The target is a VOC family protein from Staphylococcus.

Target sequence: MKFSPYLQLNGDTKEAIEFYENVFGARKLGVMTFGDIPTSPDFPLPPNVDHLVAHASIEIDGSTIMLADTFPGQPSEEGNLVIICITLDDKEQAHEIFEALAEDGQVEMPIAETSFSPAFGVVKDKFGVRFQIYTELNE

Starting nanobody (VHH), numbered sequentially along the chain: QWQLVESGGGLVQAGGSLRLSCTASGFISDSVFVGWYRQTAGNEREWVAFIIPMGRINYADSVKGRFTISRDNAKNTVYLQMNSLKPEDTAVYYCAAWDYTDRKISWGQGTPVTVSS

Folding the sequences together gives this model.
């Protein structure tokens, strides 16, 4: 049994994948667009969806994140119930990742030392995805 | 690549129902695109319904509300339940499977469906 986040983005999944490749060193496992689906000129998919991601998976240190785009007129909405927690053991890396995620995003809790973590923070990235950075104590 | 075998086609009266099956020669996982297509003589192959990886389903407007695509991975089988059939649904129906990671599509041989008025 495995749990994986499945991000339903509003048309910018390709950009999000590239961003997560840069920030996390994520590796593409596969990307399928609606344009990859077999169709014919007389029986196309709805217009303007060929570039949208039908399904994708990326891998980060053995963890999988799945992503897809919603169709126009069927947007996903942000909630505040779920946060993706990033657990790591290097506070300099934690600061670097946090600052990268915060670019064009919204800082919800500035990254800082707490009583339980050398570097802890909460950020919503430019795609609306919420992350908690938790750096472990190594002593 | 899979070898795909369709079954369940035949002759049916308008308003009737048929269930098509497509059985694969090997394991079909949730990472596999599966779909049903149809073709009439002299025309291009038309997409009818498909399941993209991890279960999101799409239907052509002409069949929405009447047809239901489903899959049983334990049986390596994809289904098309066709209800409220119309004469314009008359076609040869093909299943397709495609693993988006290797980009190779497999097609079945087709099963004919005739809907009489």
């Amino acid at each position: 049994m495995k749990f994986s986040p499945y991000l339903q983005l509003n048309g910018d999944t390709k950009e999000a994948i590239e961003f997560y490749e840069n920030v996390f060193g994520a590796r593409k496992l596969g990307v399928m667009t609606f344009g990859d689906i077999p169709t014919s000129p007389d029986f196309p998919l709805p217009p303007n969806v060929d570039h949208l991601v039908a399904h994708a998976s990326i891998e980060i240190d053995g963890s999988t994140i799945m992503l897809a785009d919603t169709f126009p007129g069927q947007p996903s909405e942000e909630g505040n119930l779920v946060i993706i927690c990033i657990t790591l053991d290097d506070k300099e890396q934690a600061h670097e990742i946090f600052e990268a995620l915060a670019e064009d995003g919204q800082v919800e809790m500035p990254i800082a030392e707490t009583s339980f973590s050398p570097a802890f923070g909460v950020v919503k990235d430019k795609f609306g995805v919420r992350f908690q950075i938790y750096t472990e104590l190594n002593e | 690549q899979w070898q795909l075998v369709e079954s369940g086609g035949g002759l049916v009266q308008a308003g009737g129902s048929l269930r098509l099956s497509c059985t694969a020669s090997g394991f079909i996982s949730d990472s596999v695109f599966v779909g049903w297509y149809r073709q009439t003589a002299g025309n291009e192959r038309e997409w009818v319904a498909f399941i993209i990886p991890m279960g999101r389903i799409n239907y052509a407007d002409s069949v929405k509300g009447r047809f239901t695509i489903s899959r049983d991975n334990a049986k390596n089988t994809v289904y098309l339940q066709m209800n409220s059939l119309k004469p314009e649904d008359t076609a040869v129906y093909y299943c397709a499977a495609w693993d988006y990671t290797d980009r190779k599509i497999s097609w079945g041989q087709g099963t004919p469906v005739t809907v009489s008025s």

Nothing here has been measured in an assay: all structures and effects on binding are a model's predictions.

What does N58F, in the binder's CDR2, do to the starting design?

Result: Predicted affinity increases. The asparagine only grazes target F34 and F71, whereas phenylalanine packs against both, probably because a broad nonpolar ring suits this aromatic pair better than a small amide. Binder W98 also picks up contacts with target I37 and P38. This mutant becomes the best design so far.

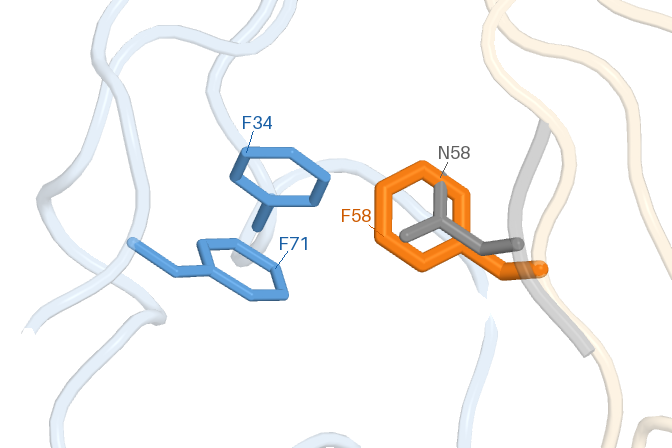
N58F beside target F34 and F71, with the old side chain in gray, the new one in orange and target residues in blue. Throughout, dashed lines are the polar contacts of just the one model drawn; some don't hold up in repeat predictions, and the text doesn't count them.

How does the design respond to M54N in CDR2?

Result: It ranks far worse, and M54 stays. The methionine lies against target Y6, H55 and M66; with asparagine, the model cannot place the binder reliably. A shorter, polar side chain probably cannot fill this largely nonpolar site on the target's strands.

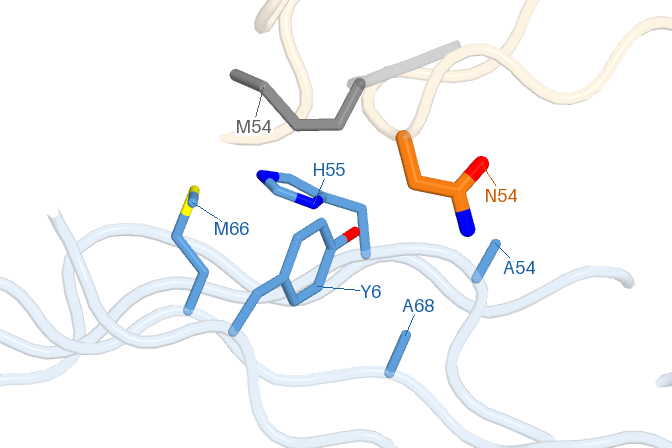
M54N among target Y6, A54, H55, M66 and A68.

What happens with P53R+F58D+W98Y, spanning CDR2 and CDR3?

Result: The mutant is expected to be a much weaker binder and is set aside. Beforehand, binder P53 touches target M32 and H55, binder F58 meets the aromatic pair, and binder W98 covers target M32, D36, I37 and P38. Afterwards, no dependable binding arrangement emerges. Putting charges at two packing positions may be costly, but the mutations' effects cannot be separated.

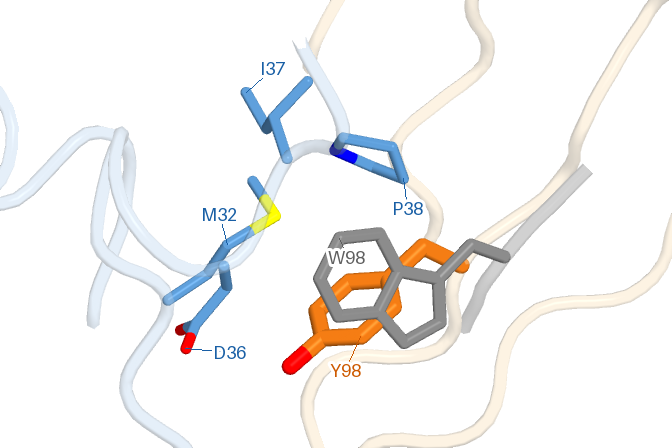
W98Y near target M32, D36, I37 and P38.

How does F33M+F58L+T101N, with one mutation in each CDR, compare?

Result: The modelled interface deteriorates sharply, so none is kept. Binder M33 still reaches target M32 and I37, and binder L58 still meets target F34 and F71. Binder position 101 loses a marginal contact with target L29, while binder F50 comes away from target L45. Flat rings may fit positions 33 and 58 more closely than other hydrophobic side chains, though neither change is isolated here.

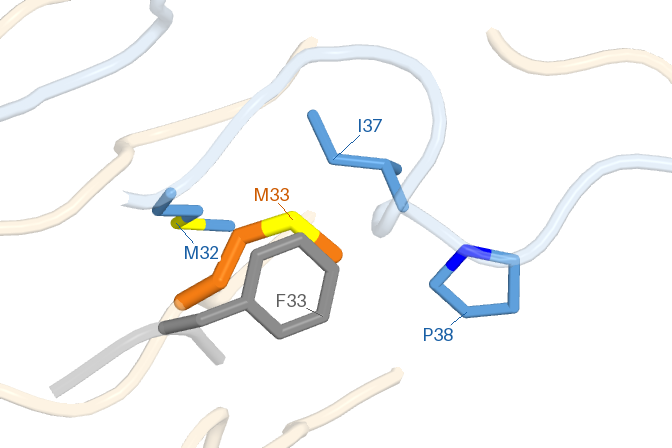
F33M next to target M32, I37 and P38.

What follows from F50Y+P53A+R103H, in CDR2 and CDR3?

Result: Predicted affinity decreases greatly, and the best design so far stands. In that design, binder F50 rests on target I37 and L45, and binder R103 forms a salt bridge with target D36. The mutant's placement is uncertain. A hydroxyl in a nonpolar site, loss of the proline ring beside target M32 and H55, or a mostly neutral histidine facing an acid could each contribute.

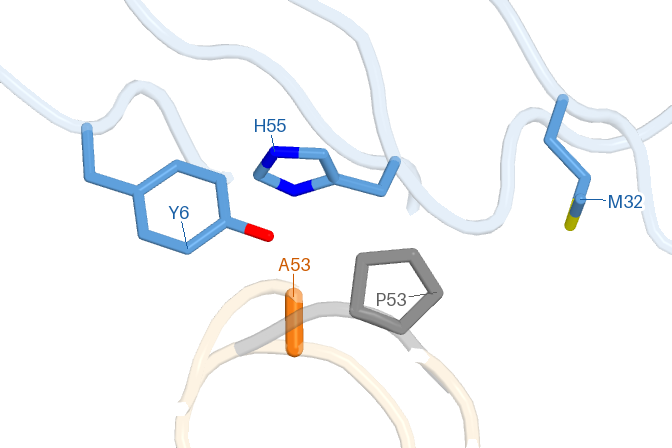
P53A with target Y6, M32 and H55.

Where does P53W+W98I+Y100T, also in CDR2 and CDR3, rank?

Result: It ranks far worse and is dropped. Binder Y100 normally lies across target G30, V31, M32 and H55 and hydrogen-bonds to target S57. The mutant yields no trustworthy complex. Shrinking two CDR3 aromatics plausibly uncovers target M32, while tryptophan may crowd the space that proline occupies.

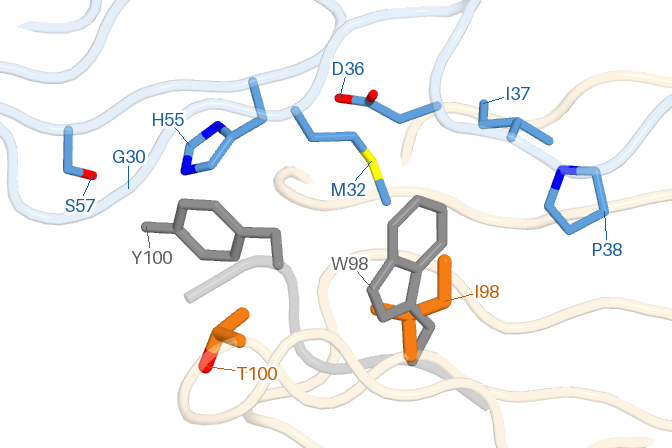
W98I+Y100T laid onto the earlier design's pose, near target G30, M32, D36, I37, P38, H55 and S57.

What is the effect of F50L+P53K+R103Y in the same two loops?

Result: A much weaker binder is expected, so these mutations go no further. The model finds no convincing position for the mutant. Leucine offers less surface to target I37 and L45, lysine brings a charge beside target M32 and H55, and tyrosine cannot form the salt bridge with target D36. Any of these might matter.

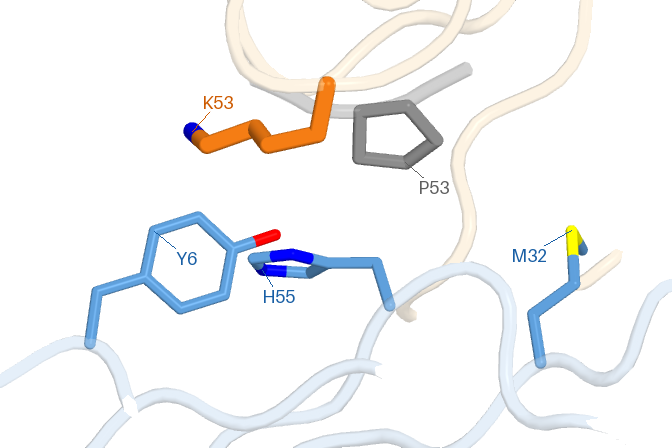
P53K beside target Y6, M32 and H55.

How does F33L+F58N+Y100F, touching all three CDRs, fare?

Result: Predicted affinity decreases steeply, and the mutant is discarded. Its contacts cannot be read with confidence. Chemically, it removes the ring facing target M32 and I37, restores the asparagine that scarcely reaches target F34 and F71, and deletes the hydroxyl available to bond with target S57. These losses may add up.

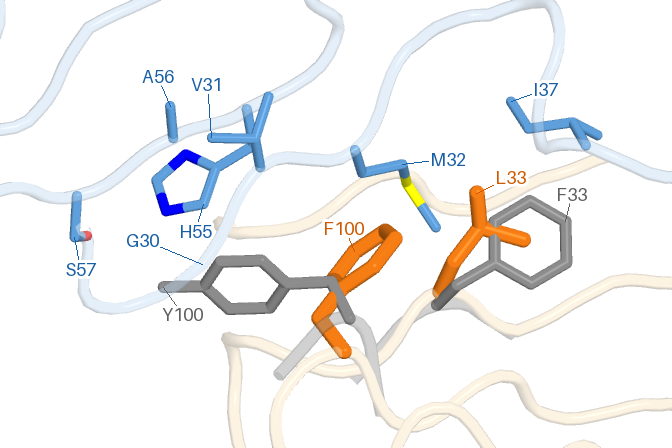
F33L+Y100F overlaid on the earlier design's pose, with target G30, V31, M32, I37, H55, A56 and S57.

What does W98F in CDR3 do alone?

Result: Predicted affinity is essentially unchanged, and the best design so far retains W98. Tryptophan contacts target M32, D36, I37 and P38, while phenylalanine keeps only the first. This suggests that the larger ring's extra reach adds little.

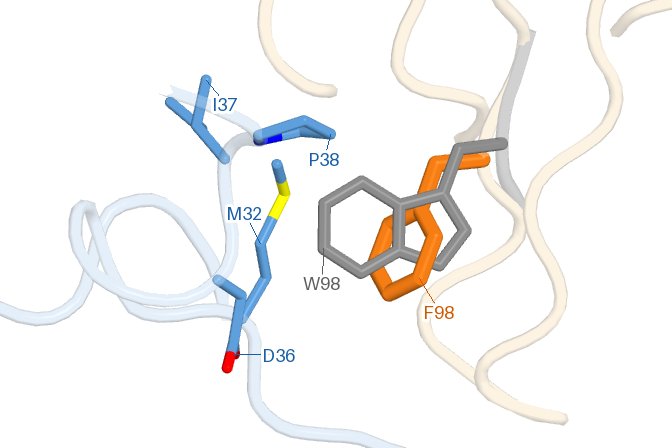
W98F alongside target M32, D36, I37 and P38.

What does F58T in CDR2 do alone?

Result: The mutant ranks far worse, so F58 remains. Small, branched threonine probably cannot replace the ring's packing against target F34 and F71, and the binder's position becomes uncertain. That does not fully explain so large a drop, since the starting asparagine also makes little contact there.

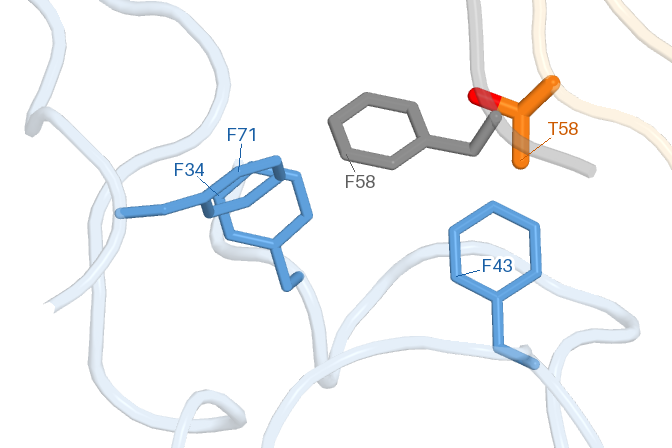
F58T near target F34, F43 and F71.

What comes of I52V+W98F+R103K, across CDR2 and CDR3?

Result: The modelled interface improves greatly, and all three mutations join N58F in the best design so far. Binder K103 preserves the salt bridge with target D36, packs against that residue and adds a hydrogen bond to the backbone of target V31. Binder V52 keeps target A54 but gives up target F34, and binder F98 touches only target M32. Elsewhere, binder Y100 gains target A56, while binder W47 loses target T39. Since W98F alone is neutral, the gain probably comes from R103K, I52V or the mutations acting together.

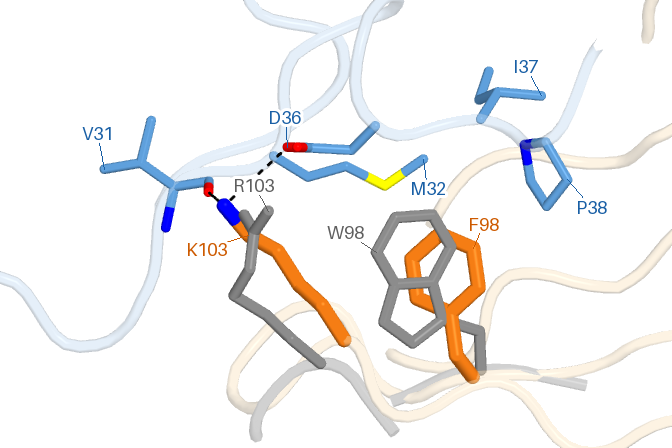
W98F+R103K with target V31, M32, D36, I37 and P38.

How does K103S in CDR3 affect this design?

Result: Predicted affinity decreases, and K103 is retained. Serine makes no lasting contact, giving up the links to target V31 and D36, and binder Y100 loses its contacts with target A56 and S57. Lysine's length and charge appear useful here and may also steady the rest of the loop.

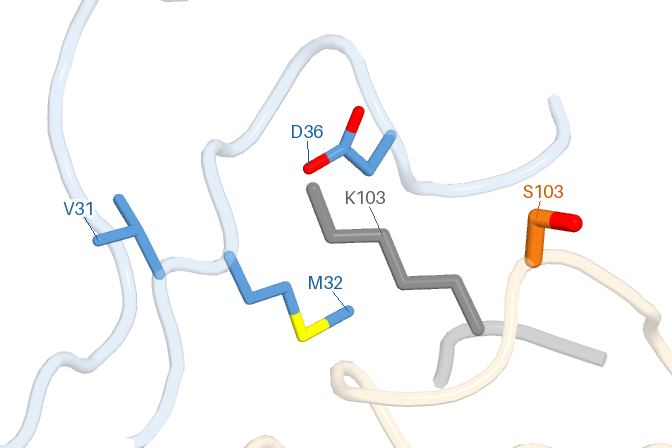
K103S next to target V31, M32 and D36.

What happens when CDR2 carries P53N?

Result: The modelled interface deteriorates markedly, so proline stays. Asparagine still touches target H55 but no longer target M32. In the framework, binder E44 loses its contact with target P41 and its hydrogen bond to the backbone of target D42, though it also escapes that residue's like charge. Proline probably provides both compact nonpolar packing and a fixed loop shape, which fits the poor ranking of the combined mutants that replace it.

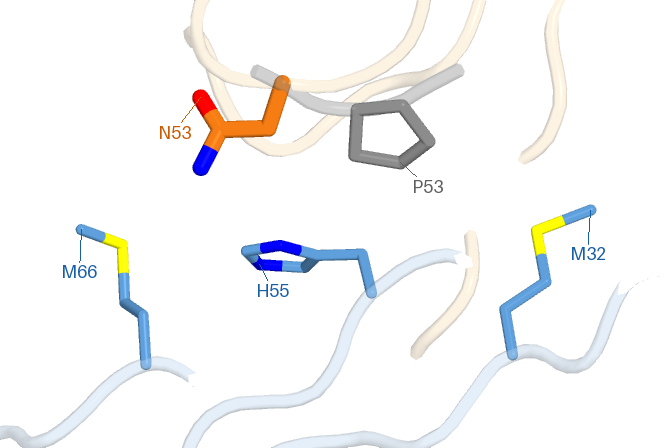
P53N among target M32, H55 and M66.

How does F33Y+R56M+F58Y, in CDR1 and CDR2, compare?

Result: It is expected to be a far weaker binder and is not adopted. Binder R56 hydrogen-bonds to the backbone of target A54 and D69, which a methionine side chain cannot do. The tyrosines add hydroxyls to rings that face nonpolar target residues: M32, I37 and P38 at one site, F34 and F71 at the other. With no reliable model of the complex, these remain only possible causes.

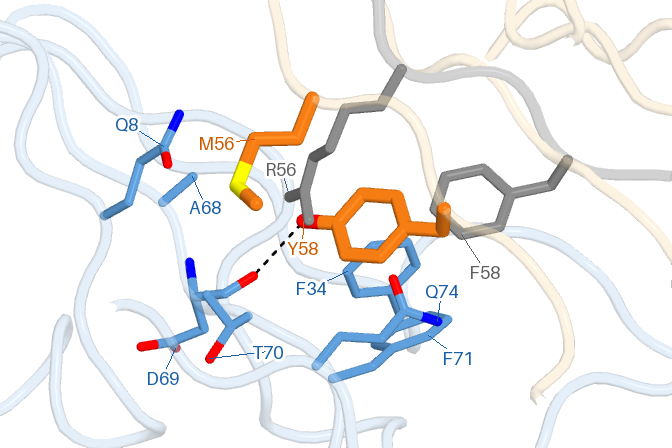
R56M+F58Y near target Q8, F34, A68, D69, T70, F71 and Q74.

What does F33I+F58Y+F98L, spread over the three CDRs, do?

Result: It ranks much worse and is not carried forward. Binder I33 keeps target M32 and I37 but loses target P38, binder Y58 still meets the aromatic pair, and binder L98 reaches target I37 and P38 as well as M32. Binder W47 gains target T39 and binder K103 gains target M32, while binder E44 loses packing with target S40 and P41 and its bond to the target D42 backbone. These mixed changes do not clearly explain the large drop.

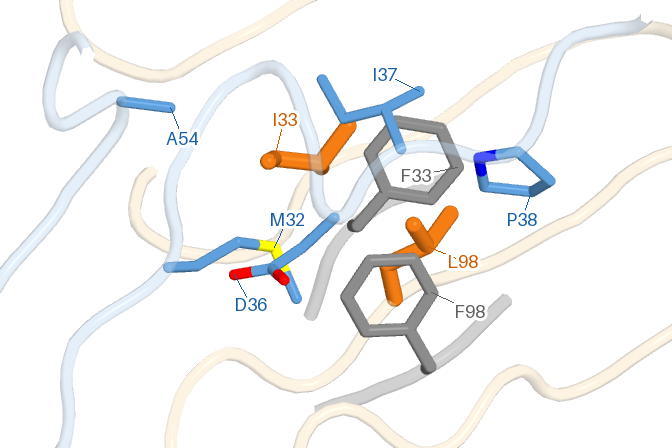
F33I+F98L with target M32, D36, I37, P38 and A54.

The best design overall carries I52V+N58F+W98F+R103K. It ranks far better than the start, and its interface is predicted with confidence.

Final sequence: QWQLVESGGGLVQAGGSLRLSCTASGFISDSVFVGWYRQTAGNEREWVAFIVPMGRIFYADSVKGRFTISRDNAKNTVYLQMNSLKPEDTAVYYCAAFDYTDKKISWGQGTPVTVSS

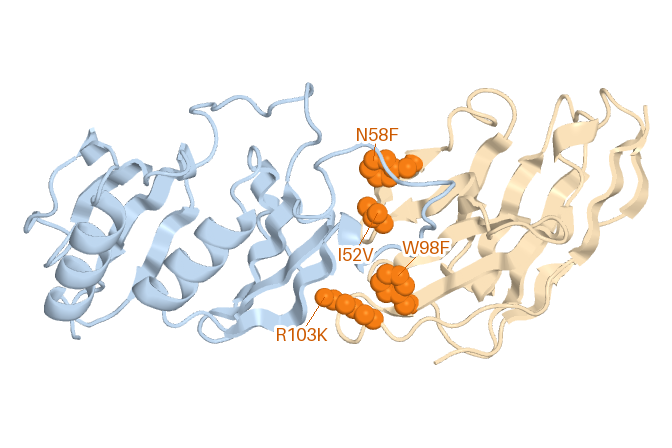
The whole final complex, with the target in pale blue, the binder in pale orange and side chains that differ from the start as orange spheres.

Against this target, the predictions favor close nonpolar packing supported by a few polar links. Single mutations give the clearest guidance for the binder: phenylalanine at 58 against target F34 and F71, proline at 53 against target M32 and H55, methionine at 54 against target Y6, H55 and M66, and a long, positive side chain at 103 near target D36. At binder position 98, phenylalanine serves about as well as tryptophan.

Evidence from combined mutations is less direct, but it favors keeping binder F33 and F50 around target I37, binder Y100 across the target's strands, and binder R56 bonded to the target backbone. Valine is accommodated at binder position 52. The framework also takes part, though no mutant tests it: binder Y37 and W107 meet target P38, and binder residues 44 to 47 line the target loop from S40 to L45.

The predictions disfavor small polar side chains at binder positions 53, 54, 58 and 103, and they warn against exchanging several aromatic residues at once, even when the replacements touch much the same target residues.